Reshaping a nanobody against a NUDIX domain protein

The target is a NUDIX domain-containing protein from Hyphomicrobiales: MKTRIAGRKVVYSGYVTVSKNNILTGDREIEREIVDQADAAAILPFDPERKVATLVRLLRAPVLLRGLQEELLEAPAGVIDPGEGAAEAARRELLEETGLTPNRVEHVATVWSTPGVSTERVALYLATYSPDSRNGEGGGLDGENENITVVELPLATLADSRRILDMKTLTLVLAMRLRRPELFGAEAGTSNSTEG

The starting binder is a nanobody: QVQLVESGGGLVQAGGSLRLSCAASGFTLSIVNTYWYRQAPGKEREWVAAIRKRGGRTEYADSVKGRFTISRDNAKNTVYLQMNSLKPEDTAVYYCYVAAPSQYWGQGTQVTVSA

This is the structural model for those sequences.
């Protein structure tokens, strides 16, 4: 017998939808709560000449609720619209949040973000930009993107994993380090001078 | 609990106008992106217009630019699509769609444009 969802009851519908689901697996029936979320795309743009990346800093209500911090430093990201490709969504979100139109976009992986409770998958991208790639201010011309700040940081700063506490962003930083180690190599010498 | 209810569809002659409404209950439209999609008989559903959360940036498909205007009334928790200079090829069922972390579709409203 195939494992399948045999019953589903929506128990909350608001900003997110939560359902209780009966799952048949072999001779067993188990119940799981699932948060139904659309798929998303995330994109970390970097400038290989200047060895910087552009990220956003924004308020995250669940992080605030925990009381340890309020904002996270993240790769630009957003929900993939119906009929939109993931790379197309990534480019759109990058432009909307930072004003950047990237030169090249490279798929890294498509992964489950929180598979213990959520249906969300996130398509992860790296992208390159140059100083002439900026086509706007970010956040849209009429946008009230409260608590979103565009931040350009040295790649060496991103290599300090204590600064990146968002999983999709950390994955992209690590993927960049794996694929382009030469962009981080000069900073190994500077780590020997950290007493300054 | 979350509902999107479209209204304002109908029959109109080419060159005419209609105003569609999408009234939301169960959440606030100003904190989500809201979209209009349409589906003509025998065709795939296609994007028409979007209004983004908070700042209200608007975007349009090329086929409707300059003729359609999307807007939001936060006090009424309603998004509108003003459709001017209608053409027979605009004939379709029009759907309201919200892309929060969860996805919600309305039931649709028929727009028919006669030659």
């Amino acid at each position: 017998m195939k494992t399948r969802i045999a019953g589903r009851k929506v128990v909350y519908s608001g900003y997110v939808t939560v359902s209780k689901n009966n799952i048949l697996t072999g001779d067993r029936e188990i119940e799981r709560e699932i948060v139904d979320q659309a798929d998303a795309a995330a994109i970390l743009p970097f400038d290989p000449e200047r060895k910087v990346a552009t990220l956003v800093r924004l308020l995250r209500a669940p992080v605030l609720l925990r009381g340890l911090q309020e904002e996270l430093l993240e790769a630009p990201a957003g929900v993939i619209d119906p009929g939109e490709g993931a790379a197309e969504a990534a480019r759109r979100e990058l432009l909307e949040e930072t004003g950047l139109t990237p030169n090249r976009v490279e798929h890294v992986a498509t992964v489950w973000s929180t598979p213990g409770v959520s249906t969300e998958r996130v398509a992860l991208y790296l992208a390159t930009y140059s100083p002439d790639s900026r086509n706007g201010e970010g956040g849209g011309l009429d946008g009230e993107n409260e608590n979103i700040t565009v931040v350009e940081l040295p790649l060496a700063t991103l290599a300090d994993s204590r600064r990146i506490l968002d999983m999709k962003t950390l994955t992209l930083v690590l993927a960049m380090r794996l694929r382009r180690p030469e962009l981080f190599g000069a900073e190994a010498g500077t780590s020997n001078s950290t007493e300054g | 609990q979350v509902q999107l209810v479209e209204s304002g569809g109908g029959l109109v002659q080419a060159g005419g106008s209609l105003r569609l409404s999408c009234a939301a209950s169960g959440f606030t439209l100003s904190i989500v992106n809201t979209y209009w999609y349409r589906q003509a008989p025998g065709k795939e559903r296609e994007w028409v217009a979007a209004i983004r959360k908070r700042g209200g940036r608007t975007e349009y498909a090329d086929s409707v630019k300059g003729r359609f205007t999307i807007s939001r009334d936060n006090a009424k928790n309603t998004v509108y699509l003003q459709m001017n200079s209608l053409k027979p090829e605009d004939t379709a069922v029009y759907y309201c769609y919200v892309a929060a972390p969860s996805q919600y579709w309305g039931q649709g409203t028929q727009v028919t444009v006669s030659a």

The binder's CDR3 loop meets target residues Gly14 to Thr17 and Asp36 to Ala38. Its Tyr35 and Tyr37 lie against target Asp81 and Pro82, and CDR2 faces a target helix bearing Arg92 and several glutamates.

Every structure and binding outcome here is computed, and none is measured. Numbering is sequential along each chain rather than by an antibody scheme. Substituted residues are always the binder's, and the partners they touch are the target's.

What follows from Gly55Arg and Ser102Ala? Gly55 grazes Asp142 and Glu144, while Ser102 touches Val16 and hydrogen bonds to the Thr17 and Asp36 backbones.

Result: The modelled interface improves, and this variant becomes the running best. Ala102 keeps Val16 and forms a backbone hydrogen bond with Tyr15, while Arg55 hardly reaches the target. CDR3 may settle better, though either substitution could be responsible.

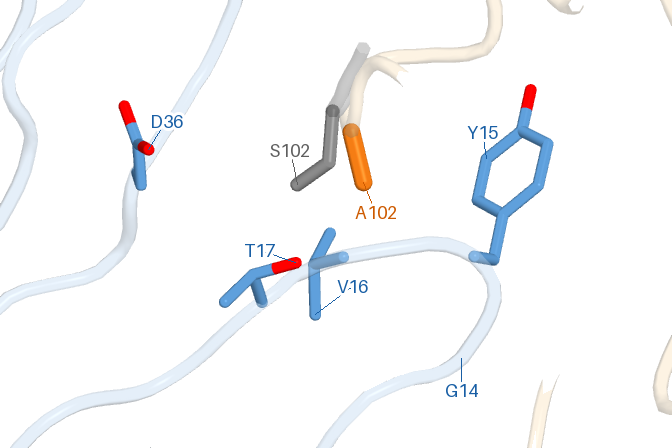
Ser102Ala near target Tyr15, Val16 and Thr17, with the old side chain gray, the new orange and the target blue. The close-ups each come from a single predicted structure, whose polar contacts are dashed; the text counts only contacts that most of the models share.

What if we add Thr28Pro, Tyr97Met, Gln103His and Tyr104Lys? Thr28 has no lasting contact, Tyr97 touches Pro82, Gln103 touches Ala38, and Tyr104 meets Ser13, Gly14 and Thr17.

Result: The variant is predicted to bind better, and all four carry forward. Pro28 stays free and Met97 keeps Pro82. His103 adds Asp81, Pro82 and a hydrogen bond to the Ile80 backbone. Lys104 hydrogen bonds to Ser13, Thr17 and the Gly14 backbone and rests against Tyr15. These richer polar contacts plausibly help.

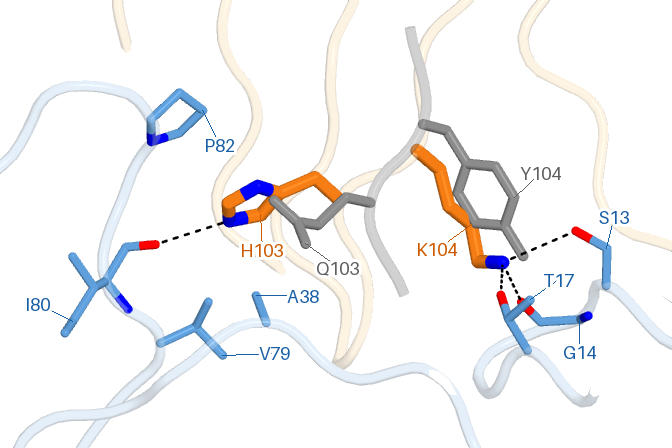
Tyr104Lys and Gln103His with target Ser13, Thr17, Ile80 and Pro82.

How about Arg54Tyr with the reversions Arg55Gly, Met97Tyr and Lys104Tyr? Arg54 forms a salt bridge with Glu97, the Arg55 backbone bonds to Glu146, Met97 touches Pro82, and Lys104 holds Ser13, Gly14 and Thr17.

Result: The modelled interface deteriorates sharply. Tyr54 meets Asn145 and Ile148 but cannot form a salt bridge, Gly55 loses Glu146, and Tyr104 loses Ser13, while Tyr97 keeps Pro82. The missing polar contacts are a likely cause.

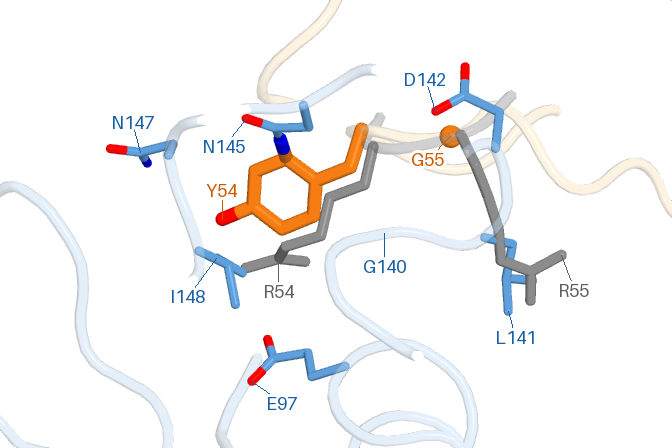
Arg54Tyr and Arg55Gly near target Glu97, Asp142 and Ile148.

What do Arg54Ala and Lys104Asn do? Arg54 contacts Glu97, Glu146 and Ile148, and Lys104 lies along the segment from Ser13 to Thr17.

Result: The pair is expected to reduce affinity greatly. No reliable complex emerges, perhaps because shortening both side chains loosens separate anchors at once.

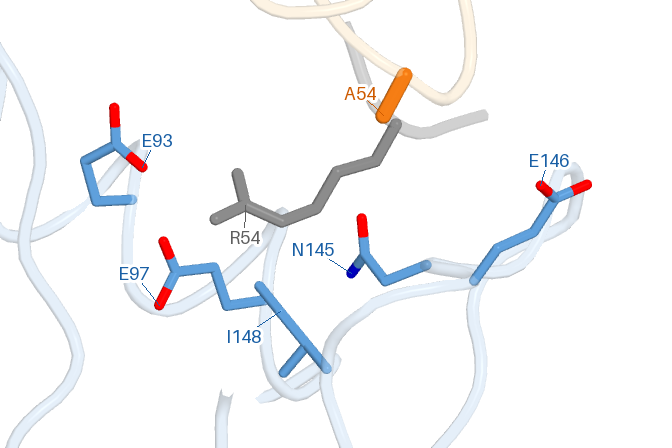
Arg54Ala with target Glu97, Glu146 and Ile148.

Where do Met97Tyr and Pro101Arg lead? Met97 touches Pro82, while Pro101 sits against Tyr15 and Gln37 and shares a backbone hydrogen bond with Ala38.

Result: This variant is predicted to bind far worse. Both positions keep their partners, and Arg101 even gains a salt bridge with Glu120. Binder Tyr37, Arg54 and Lys104 lose some packing, so the overall fit may suffer.

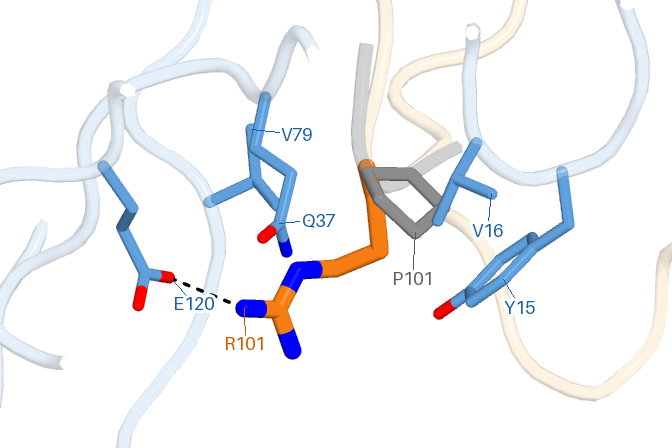
Pro101Arg among target Tyr15, Gln37 and Glu120.

What happens with Phe27Leu, Tyr35Phe, Arg52Trp and His103Gly? Phe27 touches Tyr15, Tyr35 hydrogen bonds to Asp81, Arg52 pairs with Asp81 and Glu96, and His103 contacts Ala38 and Ile80 to Pro82.

Result: The modelled interface deteriorates severely, leaving no dependable placement. Removing several polar partners of Asp81 together may be to blame.

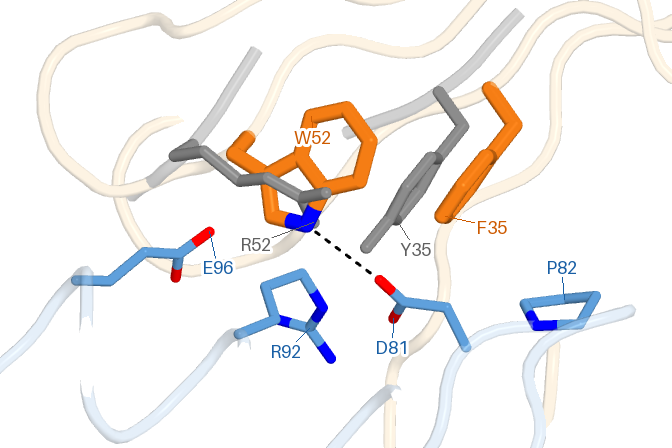
Arg52Trp and Tyr35Phe near target Asp81, Arg92 and Glu96.

What does Arg52Glu do alone? Arg52 forms salt bridges with Asp81 and Glu96, but also sits near the like charge of Arg92.

Result: It is expected to reduce affinity. Glu52 loses both bridges and puts negative charge beside Glu96. Binder Arg54 also loses Glu97, although Lys53 gains Glu93. The target's acids seem to matter more here than its Arg92.

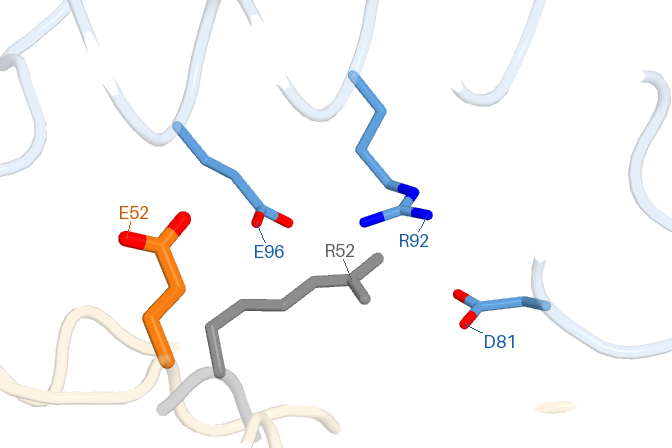
Arg52Glu with target Asp81, Arg92 and Glu96.

And Pro101Val with Ala102Arg? Pro101 contacts Tyr15, Gln37 and Ala38, while Ala102 only brushes Thr17 and Asp36 to Ala38.

Result: The variant is predicted to bind much worse, with no trustworthy arrangement to inspect. Losing proline's rigidity or crowding the loop with arginine could explain it.

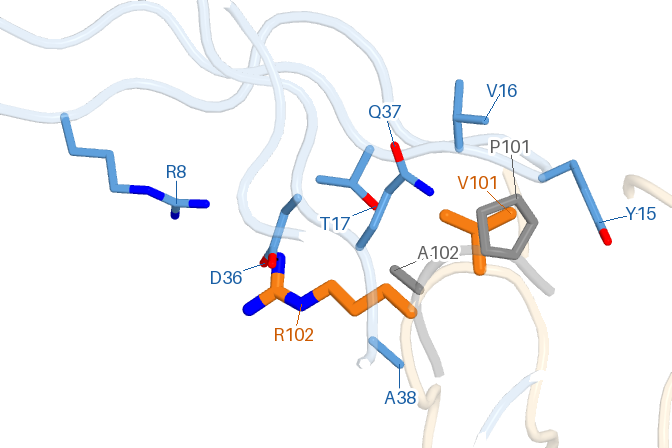
Pro101Val and Ala102Arg near target Tyr15, Asp36 and Gln37.

What comes of Tyr35Met? Tyr35 both presses against Asp81 and hydrogen bonds to it.

Result: The modelled interface improves, and Met35 joins the running best. It touches Asp81 without the hydrogen bond. Binder Phe27 gains Gly14, Lys53 pairs with Glu93, and Arg55 reaches Gly138, while Arg54 and Lys104 shed some packing. A slimmer, flexible side chain may let the surrounding loops settle.

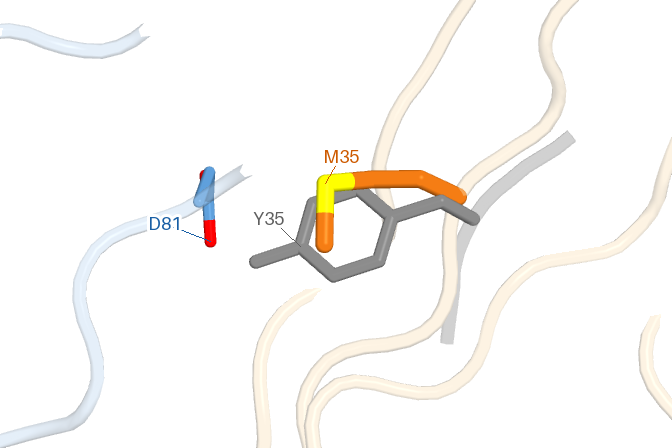
Tyr35Met beside target Asp81.

How do Met35Tyr, Arg54Tyr, Ala102Thr and Lys104Tyr fare? Met35 touches Asp81, Arg54 pairs with Glu97 and Glu146, Ala102 makes only glancing contact, and Lys104 bonds to Ser13, Gly14 and Thr17.

Result: Together they are expected to reduce affinity greatly. Tyr35 regains its hydrogen bond, and Thr102 bonds to Thr17 and Asp36, but Tyr54 offers only packing and Tyr104 loses Ser13. Lost salt bridges at binder positions 53, 54 and 57 may outweigh the gains.

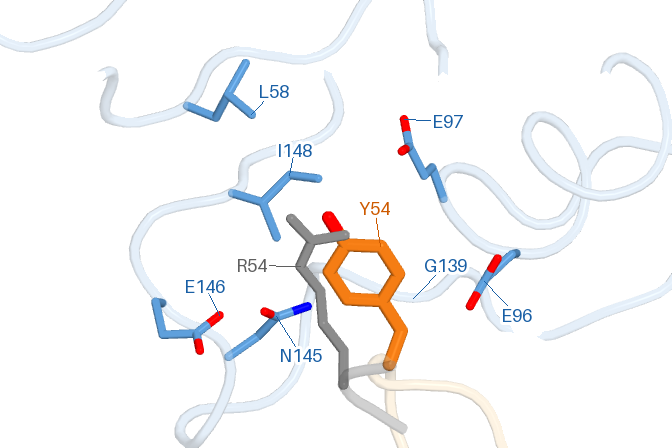
Arg54Tyr among target Glu96, Glu97, Glu146 and Ile148.

What about Phe27Leu, Arg52Thr, Arg54Glu and Lys104Arg? Phe27 touches Gly14 and Tyr15, Arg52 pairs with Asp81, Arg54 with Glu97 and Glu146, and Lys104 bonds to Ser13, Gly14 and Thr17.

Result: The modelled interface deteriorates badly. Leu27 keeps only Tyr15, Thr52 disengages, Glu54 hydrogen bonds to Asn147, and Arg104 loses Ser13. Stripping positive charge from CDR2 probably suits this acidic surface poorly.

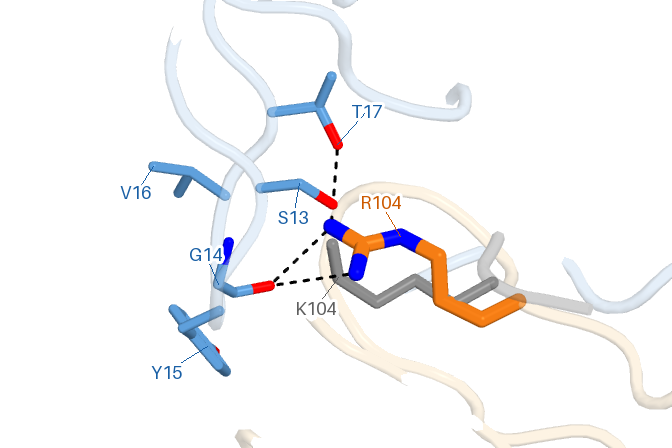
Lys104Arg alongside target Ser13 to Thr17.

What should we expect from Met35Lys, Arg52Asp, Arg55Asn and Pro101Leu? Met35 and Arg52 both meet Asp81, Arg55 engages Glu137 and Gly138, and Pro101 contacts Tyr15, Gln37 and Ala38.

Result: The variant is predicted to bind far worse. Lys35 pairs with Asp81 but lies near Arg92, Asp52 faces Glu96, Asn55 lets go, and Leu101 loses Gln37. Repulsion and lost contacts likely exceed the value of the new bridge.

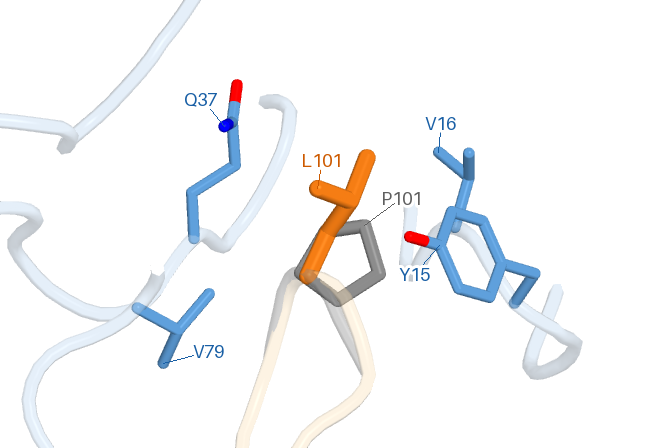
Pro101Leu near target Tyr15, Val16 and Gln37.

What is the effect of Thr34Ser? Thr34 has no persistent contact with the target.

Result: The modelled interface is essentially unchanged, and the running best keeps Thr34. Ser34 also has no steady partner, so the methyl group seems dispensable.

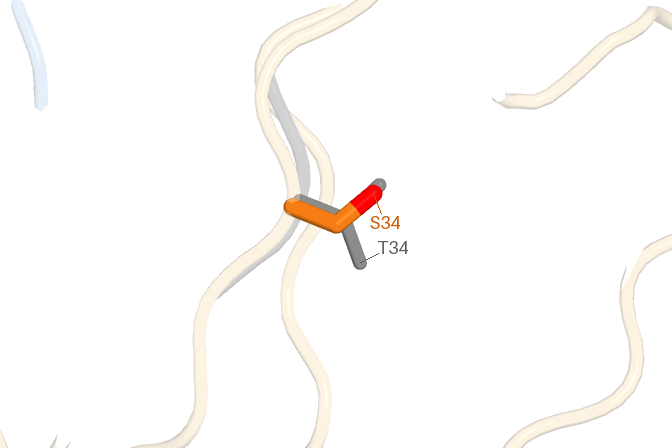
Thr34Ser, with no target residue close enough to draw.

What if Arg52Leu accompanies Lys53Arg? Arg52 pairs with Asp81 and touches Arg92 and Glu96, while Lys53 pairs with Glu93 and Glu97.

Result: The combination is expected to reduce affinity sharply. Leu52 keeps only Glu96. Arg53 bridges to Glu93, Glu96 and Glu97 but approaches Arg92. Its extra pairing apparently cannot replace the links lost from binder Arg52 to Asp81 and Arg57 to Glu96.

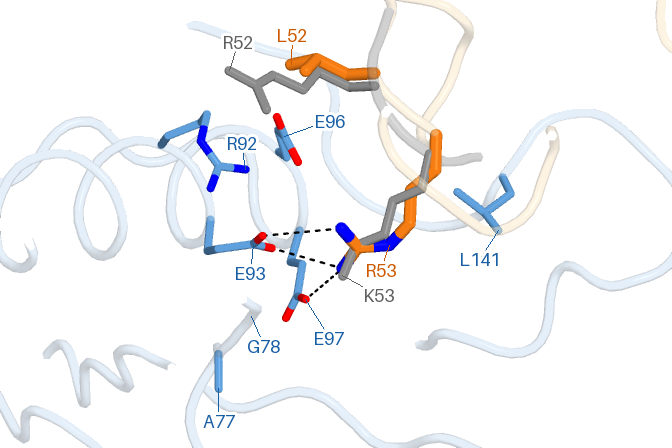
Lys53Arg and Arg52Leu with target Arg92, Glu93, Glu96 and Glu97.

How does Thr34Ser behave together with Arg57Trp? Thr34 has no steady partner, and Arg57 forms a salt bridge with Glu96.

Result: The pair is expected to enhance affinity, and both enter the running best. Ser34 stays free, while Trp57 lies against Leu95 and Glu96. Binder Arg54 gains packing on the helix, though Lys53 loses Glu93. Since Thr34Ser alone is neutral, the broad indole ring probably supplies the gain.

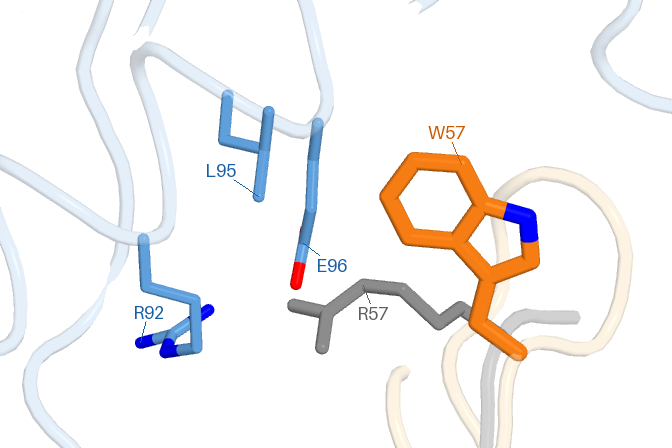
Arg57Trp beside target Arg92, Leu95 and Glu96.

What does Arg52Gln do here? Arg52 pairs with Asp81 and Glu96 and lies against Arg92.

Result: The variant is predicted to bind worse. Gln52 still touches Glu96 but forms neither bridge. With a neutral and an acidic replacement each falling short alone, arginine's charge and reach both look useful.

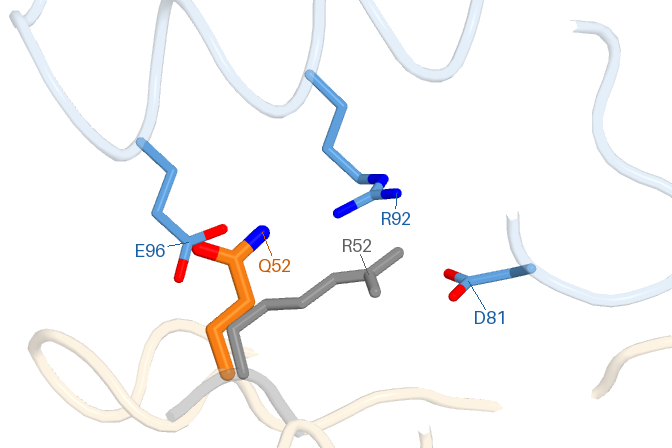
Arg52Gln near target Asp81, Arg92 and Glu96.

Where do Ser30Lys, Arg52Tyr, Ala100Leu and Lys104Ile take us? Ser30 skims Asn145, Arg52 bridges Asp81 and Glu96, Ala100 touches Tyr15, and Lys104 bonds to Ser13, Gly14 and Thr17.

Result: The modelled interface deteriorates greatly, and the binder's position becomes uncertain. Losing the polar anchors at 52 and 104 is one plausible reason.

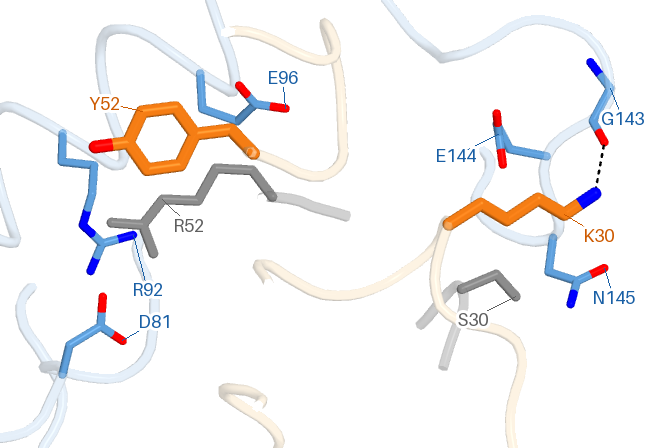
Arg52Tyr and Ser30Lys with target Asp81, Glu96 and Asn145.

What follows from Ile31Phe, Asn33Phe, Pro101Leu and Lys104Arg? Ile31, Pro101 and Lys104 all touch Tyr15, while Asn33 just reaches Arg92 and Glu93.

Result: This variant is predicted to bind far worse and yields no convincing complex. Every replacement is larger, so crowding is possible, but no contacts are available to confirm it.

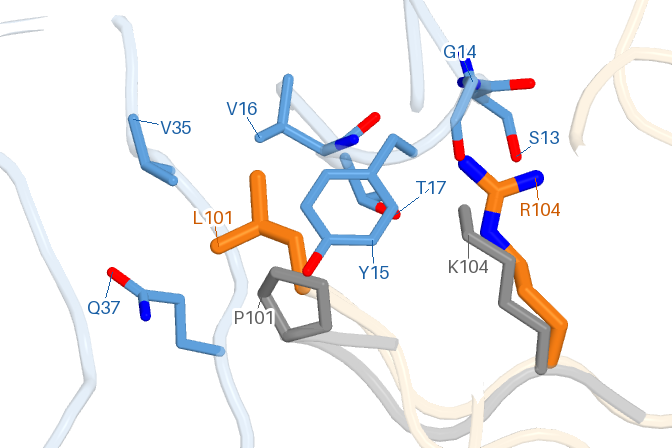
Pro101Leu and Lys104Arg laid onto the earlier design's pose, near target Ser13, Tyr15 and Gln37.

The overall best carries Thr28Pro, Thr34Ser, Tyr35Met, Gly55Arg, Arg57Trp, Tyr97Met, Ser102Ala, Gln103His and Tyr104Lys. It is predicted to bind far better than the start, with a confidently modelled interface.

Its sequence is: QVQLVESGGGLVQAGGSLRLSCAASGFPLSIVNSMWYRQAPGKEREWVAAIRKRRGWTEYADSVKGRFTISRDNAKNTVYLQMNSLKPEDTAVYYCMVAAPAHKWGQGTQVTVSA

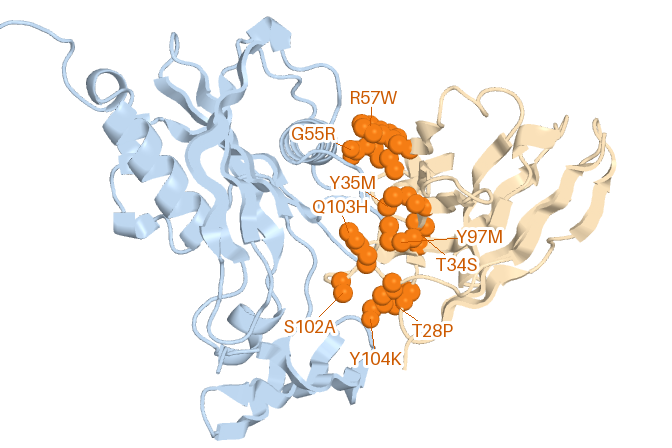
The whole final complex, with the target pale blue, the binder pale orange and side chains that differ from the start as orange spheres.

What, then, does this target want? In CDR2, the predictions favor long, positive side chains, with Arg52 reaching target Asp81 and Glu96, and Arg54 reaching Glu97 and Glu146. They also favor aromatic Trp57 against target Leu95 and flexible Met35 against Asp81, although each gives up a polar bond.

In CDR3, they favor compact Ala100, Pro101 and Ala102 near target Tyr15, which binder Phe27 and Ile31 also touch. Hydrogen bonding suits His103, toward the target's Ile80 backbone, and Lys104, toward Ser13, Gly14 and Thr17. These preferences, like that for Arg54, rest on combined substitutions and are less certain.

The predictions disfavor neutral or acidic replacements at binder positions 52 and 54 and, more tentatively, added bulk at 100 to 102. A new salt bridge or hydrogen bond appears to be worth little when the surrounding contacts are lost.